A phenylalanine on a helix of the probable cyclase otaY, from Aspergillus niger, offers its aromatic ring to a nanobody. Polar and acidic side chains share that helix, and nearby loops extend the site.

Target sequence: MDLKSRAETFLTTIVNRRETASIEHYLHPDAQFKHNDLPSMSTAELLAFWPQVLDESPDFRVQILATIAEGLRVWVYSRVEGRLGKGVMDDVHMLEFDGNGLLIRSRGIQREVVEEMEK

Starting nanobody: QVQLQESGGGLVQPGGSLRLSCAASGFTISGYSISWVRQAPGEGREWVSSIYLKRDETYYADSVKGRFTIARDNVKNTLYLLMDSLKSDDTAVYYCARFSVRNPGLGYDYWGQGTQVTVSS

Every structure and outcome here is computed, and none comes from an experiment. Residues are numbered sequentially along each chain, without an antibody numbering scheme. Each round makes one substitution in the running best, initially the starting nanobody.

## Round 1: Arg102Lys

What does Arg102Lys do to binding? It impairs predicted binding. In the binder's CDR3 loop, Arg102 makes a backbone hydrogen bond to target Lys86, but with lysine the nanobody has no reliable placement. Positive charge alone seems insufficient, and arginine stays.

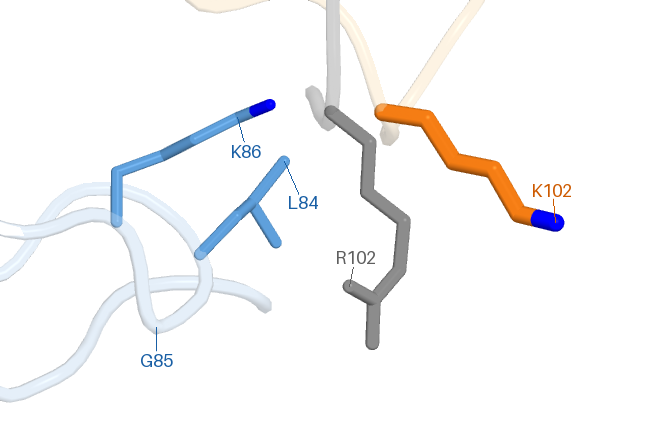
Arg102Lys, with the old side chain gray, the new one orange, and target Leu84, Gly85 and Lys86 blue. Each close-up shows one of several predicted models, with close polar atoms joined by dashes; the text goes by what most predictions agree on, which may be fewer bonds.

## Round 2: Ser33Arg

Does binding rise after Ser33Arg? No, it is predicted to fall. Ser33 in CDR1 rests against target Phe49 and hydrogen bonds to target Gln52, whereas arginine leaves the binding mode uncertain. The long, charged chain probably cannot fit this close approach, so serine remains.

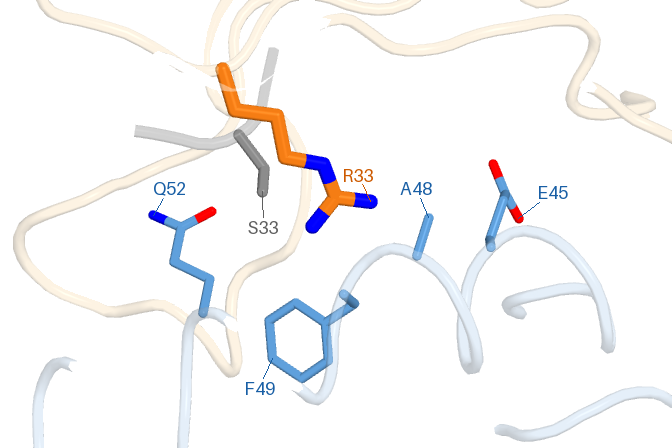
Ser33Arg beside target Glu45, Ala48, Phe49 and Gln52.

## Round 3: Val101Trp

Does Val101Trp make the nanobody bind better? Yes, modelled binding goes up, and this becomes the running best. Val101 in CDR3 contacts target Gln52, Val53, Glu56 and Leu84. Tryptophan instead lies against target Val53, Phe60 and Arg83, keeping the backbone hydrogen bond to Arg83. Its broad ring plausibly covers hydrophobic surface beyond valine's reach.

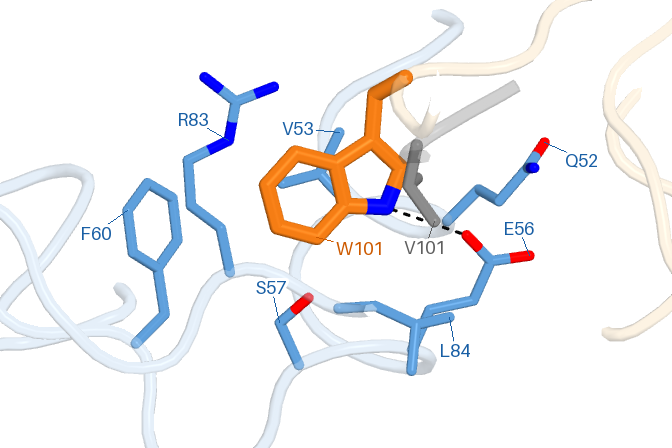
Val101Trp among target Gln52, Val53, Glu56, Phe60, Arg83 and Leu84.

## Round 4: Tyr59Val

How does Tyr59Val affect binding? Computed binding weakens, so tyrosine stays. Framework Tyr59 leans on target Ala48, which the shorter valine only grazes. Although contacts appear elsewhere, binder Tyr52 loses its packing against target Pro51 and Gln52, and binder Ser33 loses its backbone hydrogen bond to Gln52. The ring may help seat the nanobody along the helix.

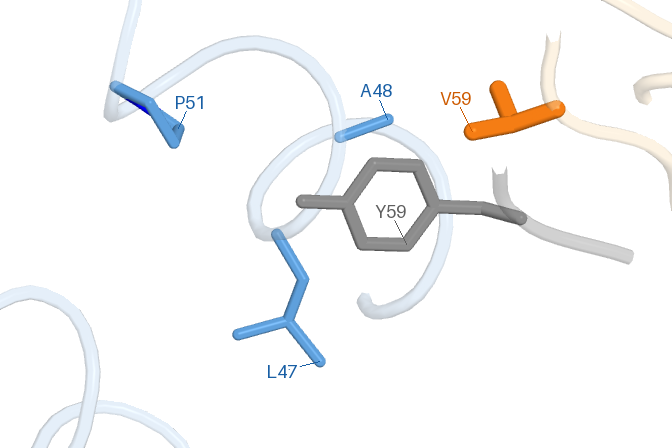
Tyr59Val near target Leu47, Ala48 and Pro51.

## Round 5: Phe99Tyr

Does binding increase with Phe99Tyr? No, it falls sharply in the prediction. Phe99 in CDR3 nestles among target Met41, Phe49, Gln52 and Val53, while the tyrosine version finds no dependable fit. This largely nonpolar patch may offer the added hydroxyl neither room nor a partner. Phenylalanine is kept.

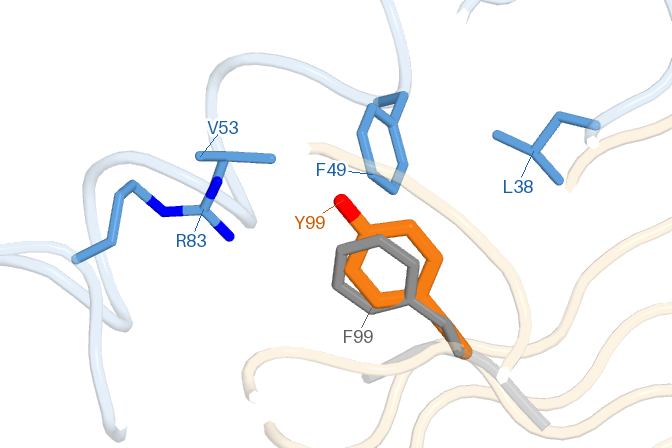
Phe99Tyr, with the old binder laid onto the new pose, near target Leu38, Phe49, Val53 and Arg83.

## Round 6: Arg102Ser

Does Arg102Ser give a tighter binder? No, predicted binding stays about the same, and the running best is unchanged. Arg102 now lies against target Leu84; serine instead makes a backbone hydrogen bond to target Lys86. Among other shifts, binder Pro104 gains contacts with target Arg83 and Gln110, while binder Phe99 loses target Met41. These changes may offset one another.

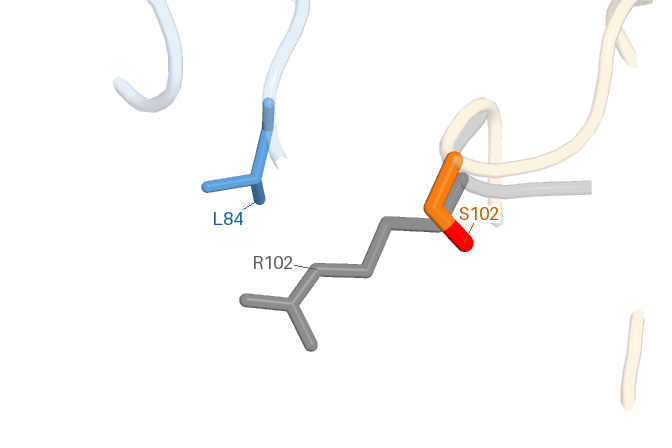
Arg102Ser next to target Leu84.

## Round 7: Ser33Asp

What happens to binding with Ser33Asp? It is predicted to be severely impaired. Serine touches target Phe49 and makes a backbone hydrogen bond to target Gln52, but aspartate yields no trustworthy arrangement. Since both charges fare poorly here, the position seems to suit a small, neutral residue. Serine stays.

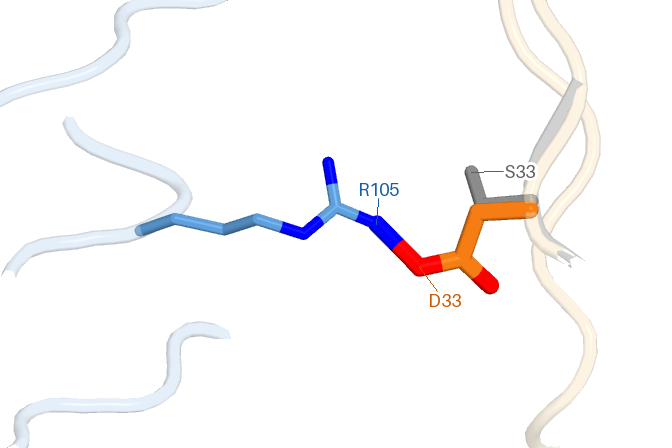
Ser33Asp, with the old binder overlaid on the new pose, near target Arg105.

## Round 8: Gly107Val

Does binding rise after Gly107Val? No, modelled binding drops steeply. Gly107 in CDR3 only brushes target Leu38 and Met41, and with valine the complex is uncertain. Such light contacts do not explain the loss, though the loop may need glycine's flexibility or small size. Glycine is retained.

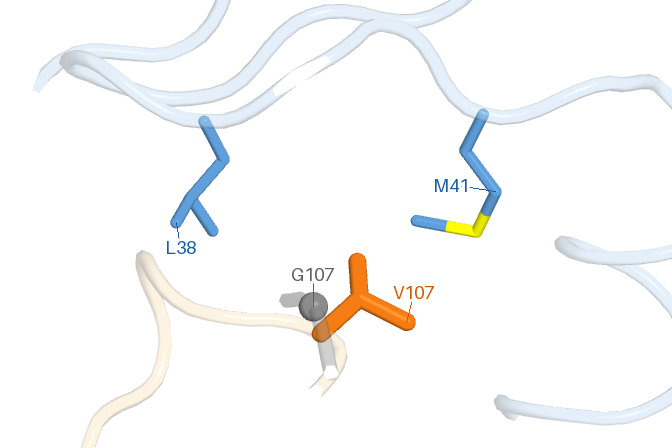
Gly107Val beside target Leu38 and Met41.

## Round 9: Gly31Ser

Does Gly31Ser help the nanobody bind? No, expected binding is about level, so glycine remains. Gly31 in CDR1 skims target Gln52 and Glu56, and serine skims only Glu56. Contacts shift elsewhere, with binder Arg55 replacing binder Tyr52 in packing against target Asp55. This peripheral position apparently has room for a small side chain.

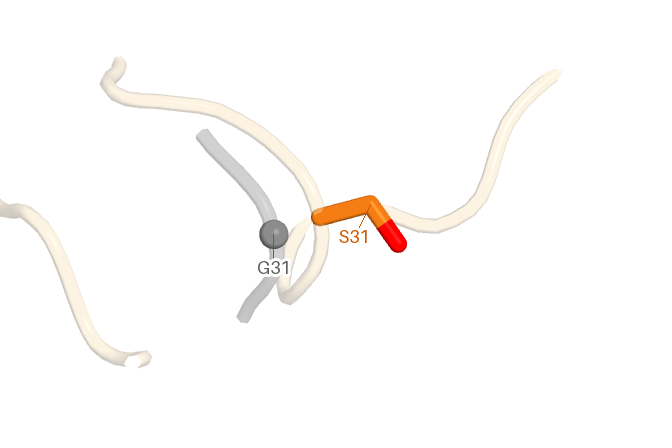
Gly31Ser, with no target residue close enough to draw.

## Round 10: Arg102Ala

How does binding respond to Arg102Ala? It is computed to be far weaker. Arginine contacts target Leu84, whereas the alanine version cannot be placed with confidence. Serine was tolerated, so lost length or charge cannot be the whole explanation; perhaps its hydroxyl supports the loop in a way alanine cannot. Arginine stays.

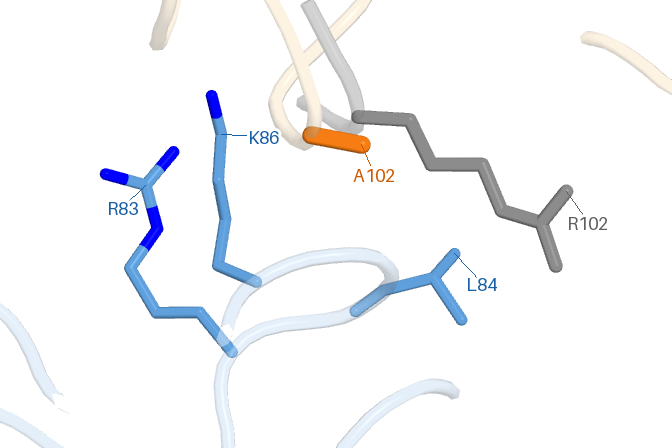
Arg102Ala near target Arg83, Leu84 and Lys86.

## Round 11: Tyr108Lys

Does binding strengthen after Tyr108Lys? No, predicted binding falls a long way. Tyr108 in CDR3 lies against target Glu45 and Phe49 and hydrogen bonds to Glu45. Lysine could in principle pair with that glutamate, yet no convincing complex emerges. The aromatic ring probably matters, and tyrosine is kept.

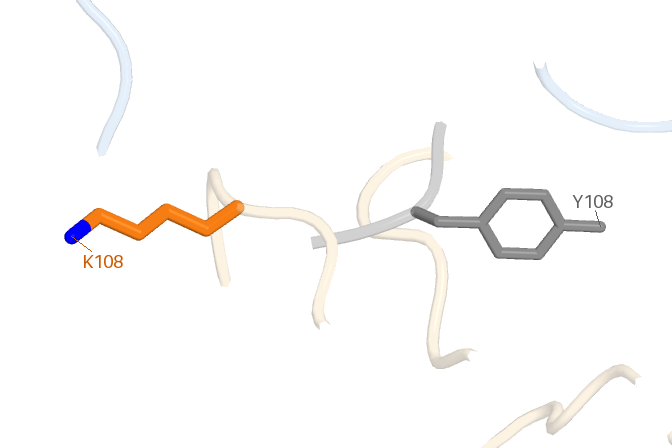
Tyr108Lys, with the old binder laid onto the new pose and no target residue near enough to draw.

## Round 12: Arg102Phe

Does Arg102Phe make a better binder? No, it is modelled to bind much worse, and arginine remains. The contact with target Leu84 gives way to an uncertain placement. Both nonpolar replacements do badly here, but lysine also lost ground in the starting design, so polarity is at most a partial explanation.

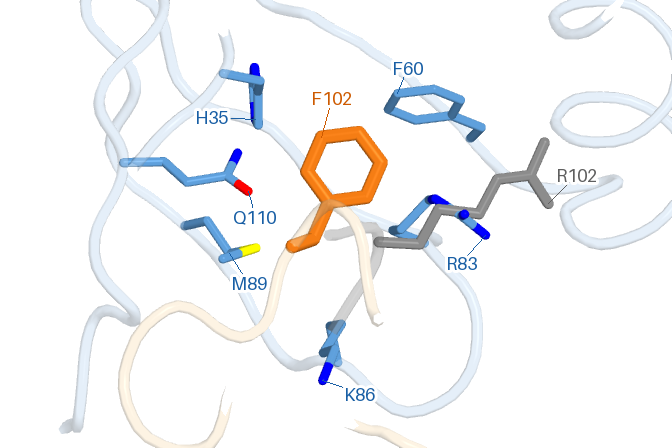
Arg102Phe, with the old binder overlaid on the new pose, among target His35, Phe60, Arg83 and Lys86.

## Round 13: Phe99Leu

What is the effect of Phe99Leu? Predicted binding is greatly impaired. Phenylalanine spans target Met41, Phe49, Gln52 and Val53, while leucine gives no reliable binding mode. Together with the tyrosine result, this suggests that the patch prefers a flat ring without a polar tip. Phenylalanine stays.

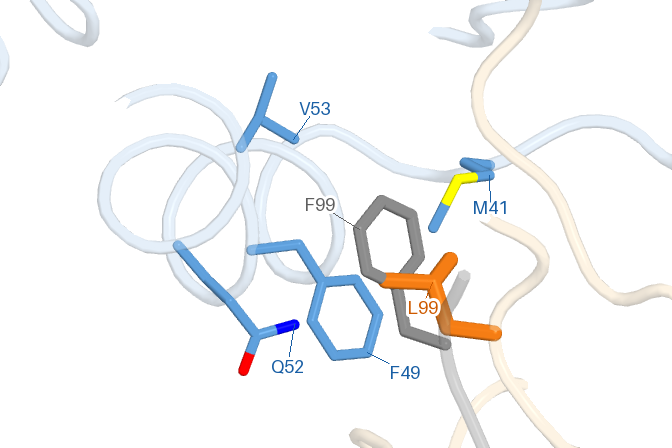
Phe99Leu among target Met41, Phe49, Gln52 and Val53.

## Round 14: Leu106Lys

Does binding go up with Leu106Lys? No, computed binding falls heavily. Leu106 in CDR3 sits against target Met41, and lysine leaves the nanobody's position in doubt. Burying a charge beside methionine is likely costly, so leucine is retained.

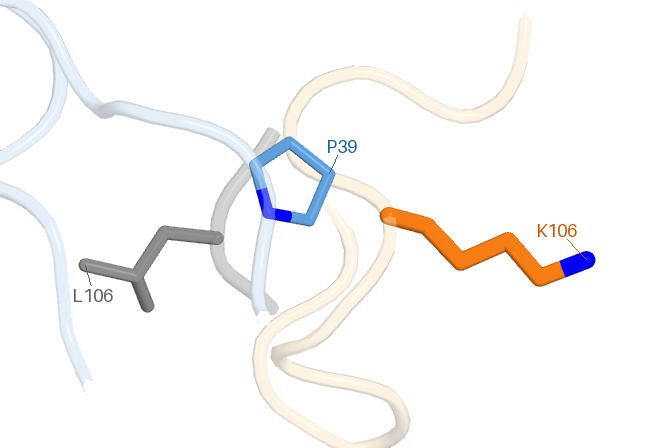
Leu106Lys, with the old binder laid onto the new pose, near target Pro39.

## Round 15: Pro104Asp

Does Pro104Asp make the nanobody bind better? Yes, predicted binding goes up slightly, and the substitution joins Val101Trp in the running best. Pro104 in CDR3 hardly reaches target Asn36 and Leu38. Aspartate settles against Leu38, and binder Asn103 gains a backbone hydrogen bond to target Lys86. Removing proline's constraint may let the loop fit more closely.

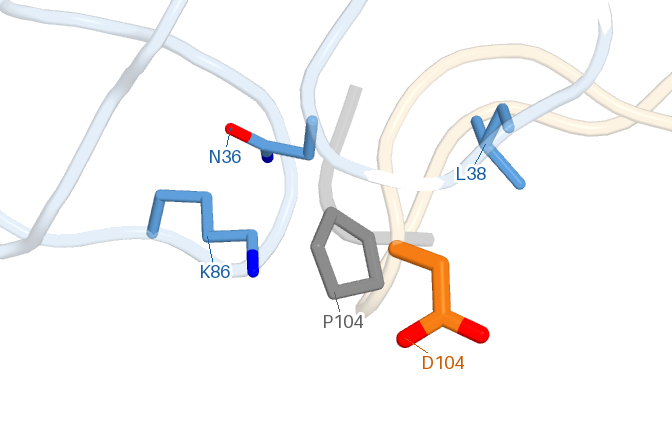
Pro104Asp beside target Asn36, Leu38 and Lys86.

## Round 16: Tyr32Gln

What does Tyr32Gln do to binding? It improves modelled binding and is carried forward. At this CDR1 position, both side chains make only glancing contact with target Gln52. Binder Asn103 switches its backbone hydrogen bond from target Lys86 to Arg83, binder Arg55 leaves target Pro51, and binder Trp101 loses a hydrogen bond to target Glu56. These contacts do not readily explain the gain.

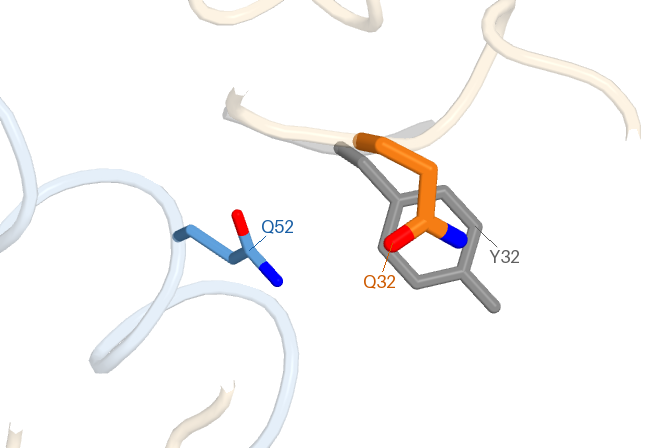
Tyr32Gln next to target Gln52.

## The resulting design

The overall best carries Val101Trp, Pro104Asp and Tyr32Gln. It is predicted to bind far better than the start, with moderate confidence in the modelled interface.

Final nanobody: QVQLQESGGGLVQPGGSLRLSCAASGFTISGQSISWVRQAPGEGREWVSSIYLKRDETYYADSVKGRFTIARDNVKNTLYLLMDSLKSDDTAVYYCARFSWRNDGLGYDYWGQGTQVTVSS

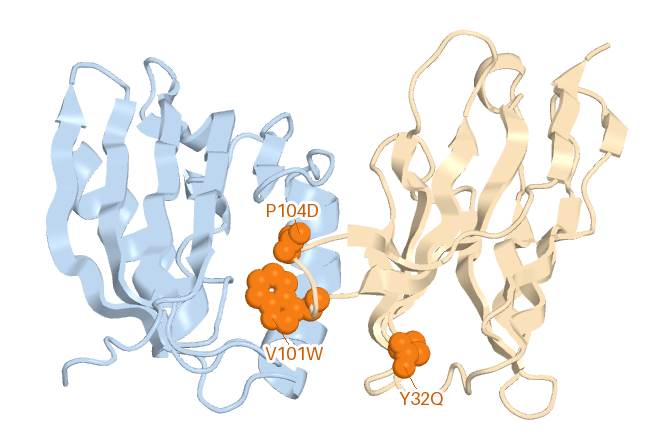
The whole final complex, with the target pale blue, the binder pale orange, and the side chains changed from the start as orange spheres.

The predictions favor aromatic cover for the target's hydrophobic surface: binder Phe99 against target Phe49 and Val53, binder Trp101 reaching target Phe60 and Arg83, and binder Tyr108 linking target Phe49 and Glu45. They also favor a small, neutral Ser33, a full-sized Tyr59 and a nonpolar Leu106 on the binder. Binder Trp47 meets target Ala44 and Glu45, binder Tyr52 hydrogen bonds to target Asp55, and binder Arg55 forms a salt bridge with it, though these positions go untested.

Around that core, the predictions favor binder Gln32, Gly107, arginine or serine at 102 and, slightly, Asp104. They argue against charge at binder position 33, tyrosine or leucine at 99, valine at 59 or 107, nonpolar side chains at 102, and lysine at 102, 106 or 108.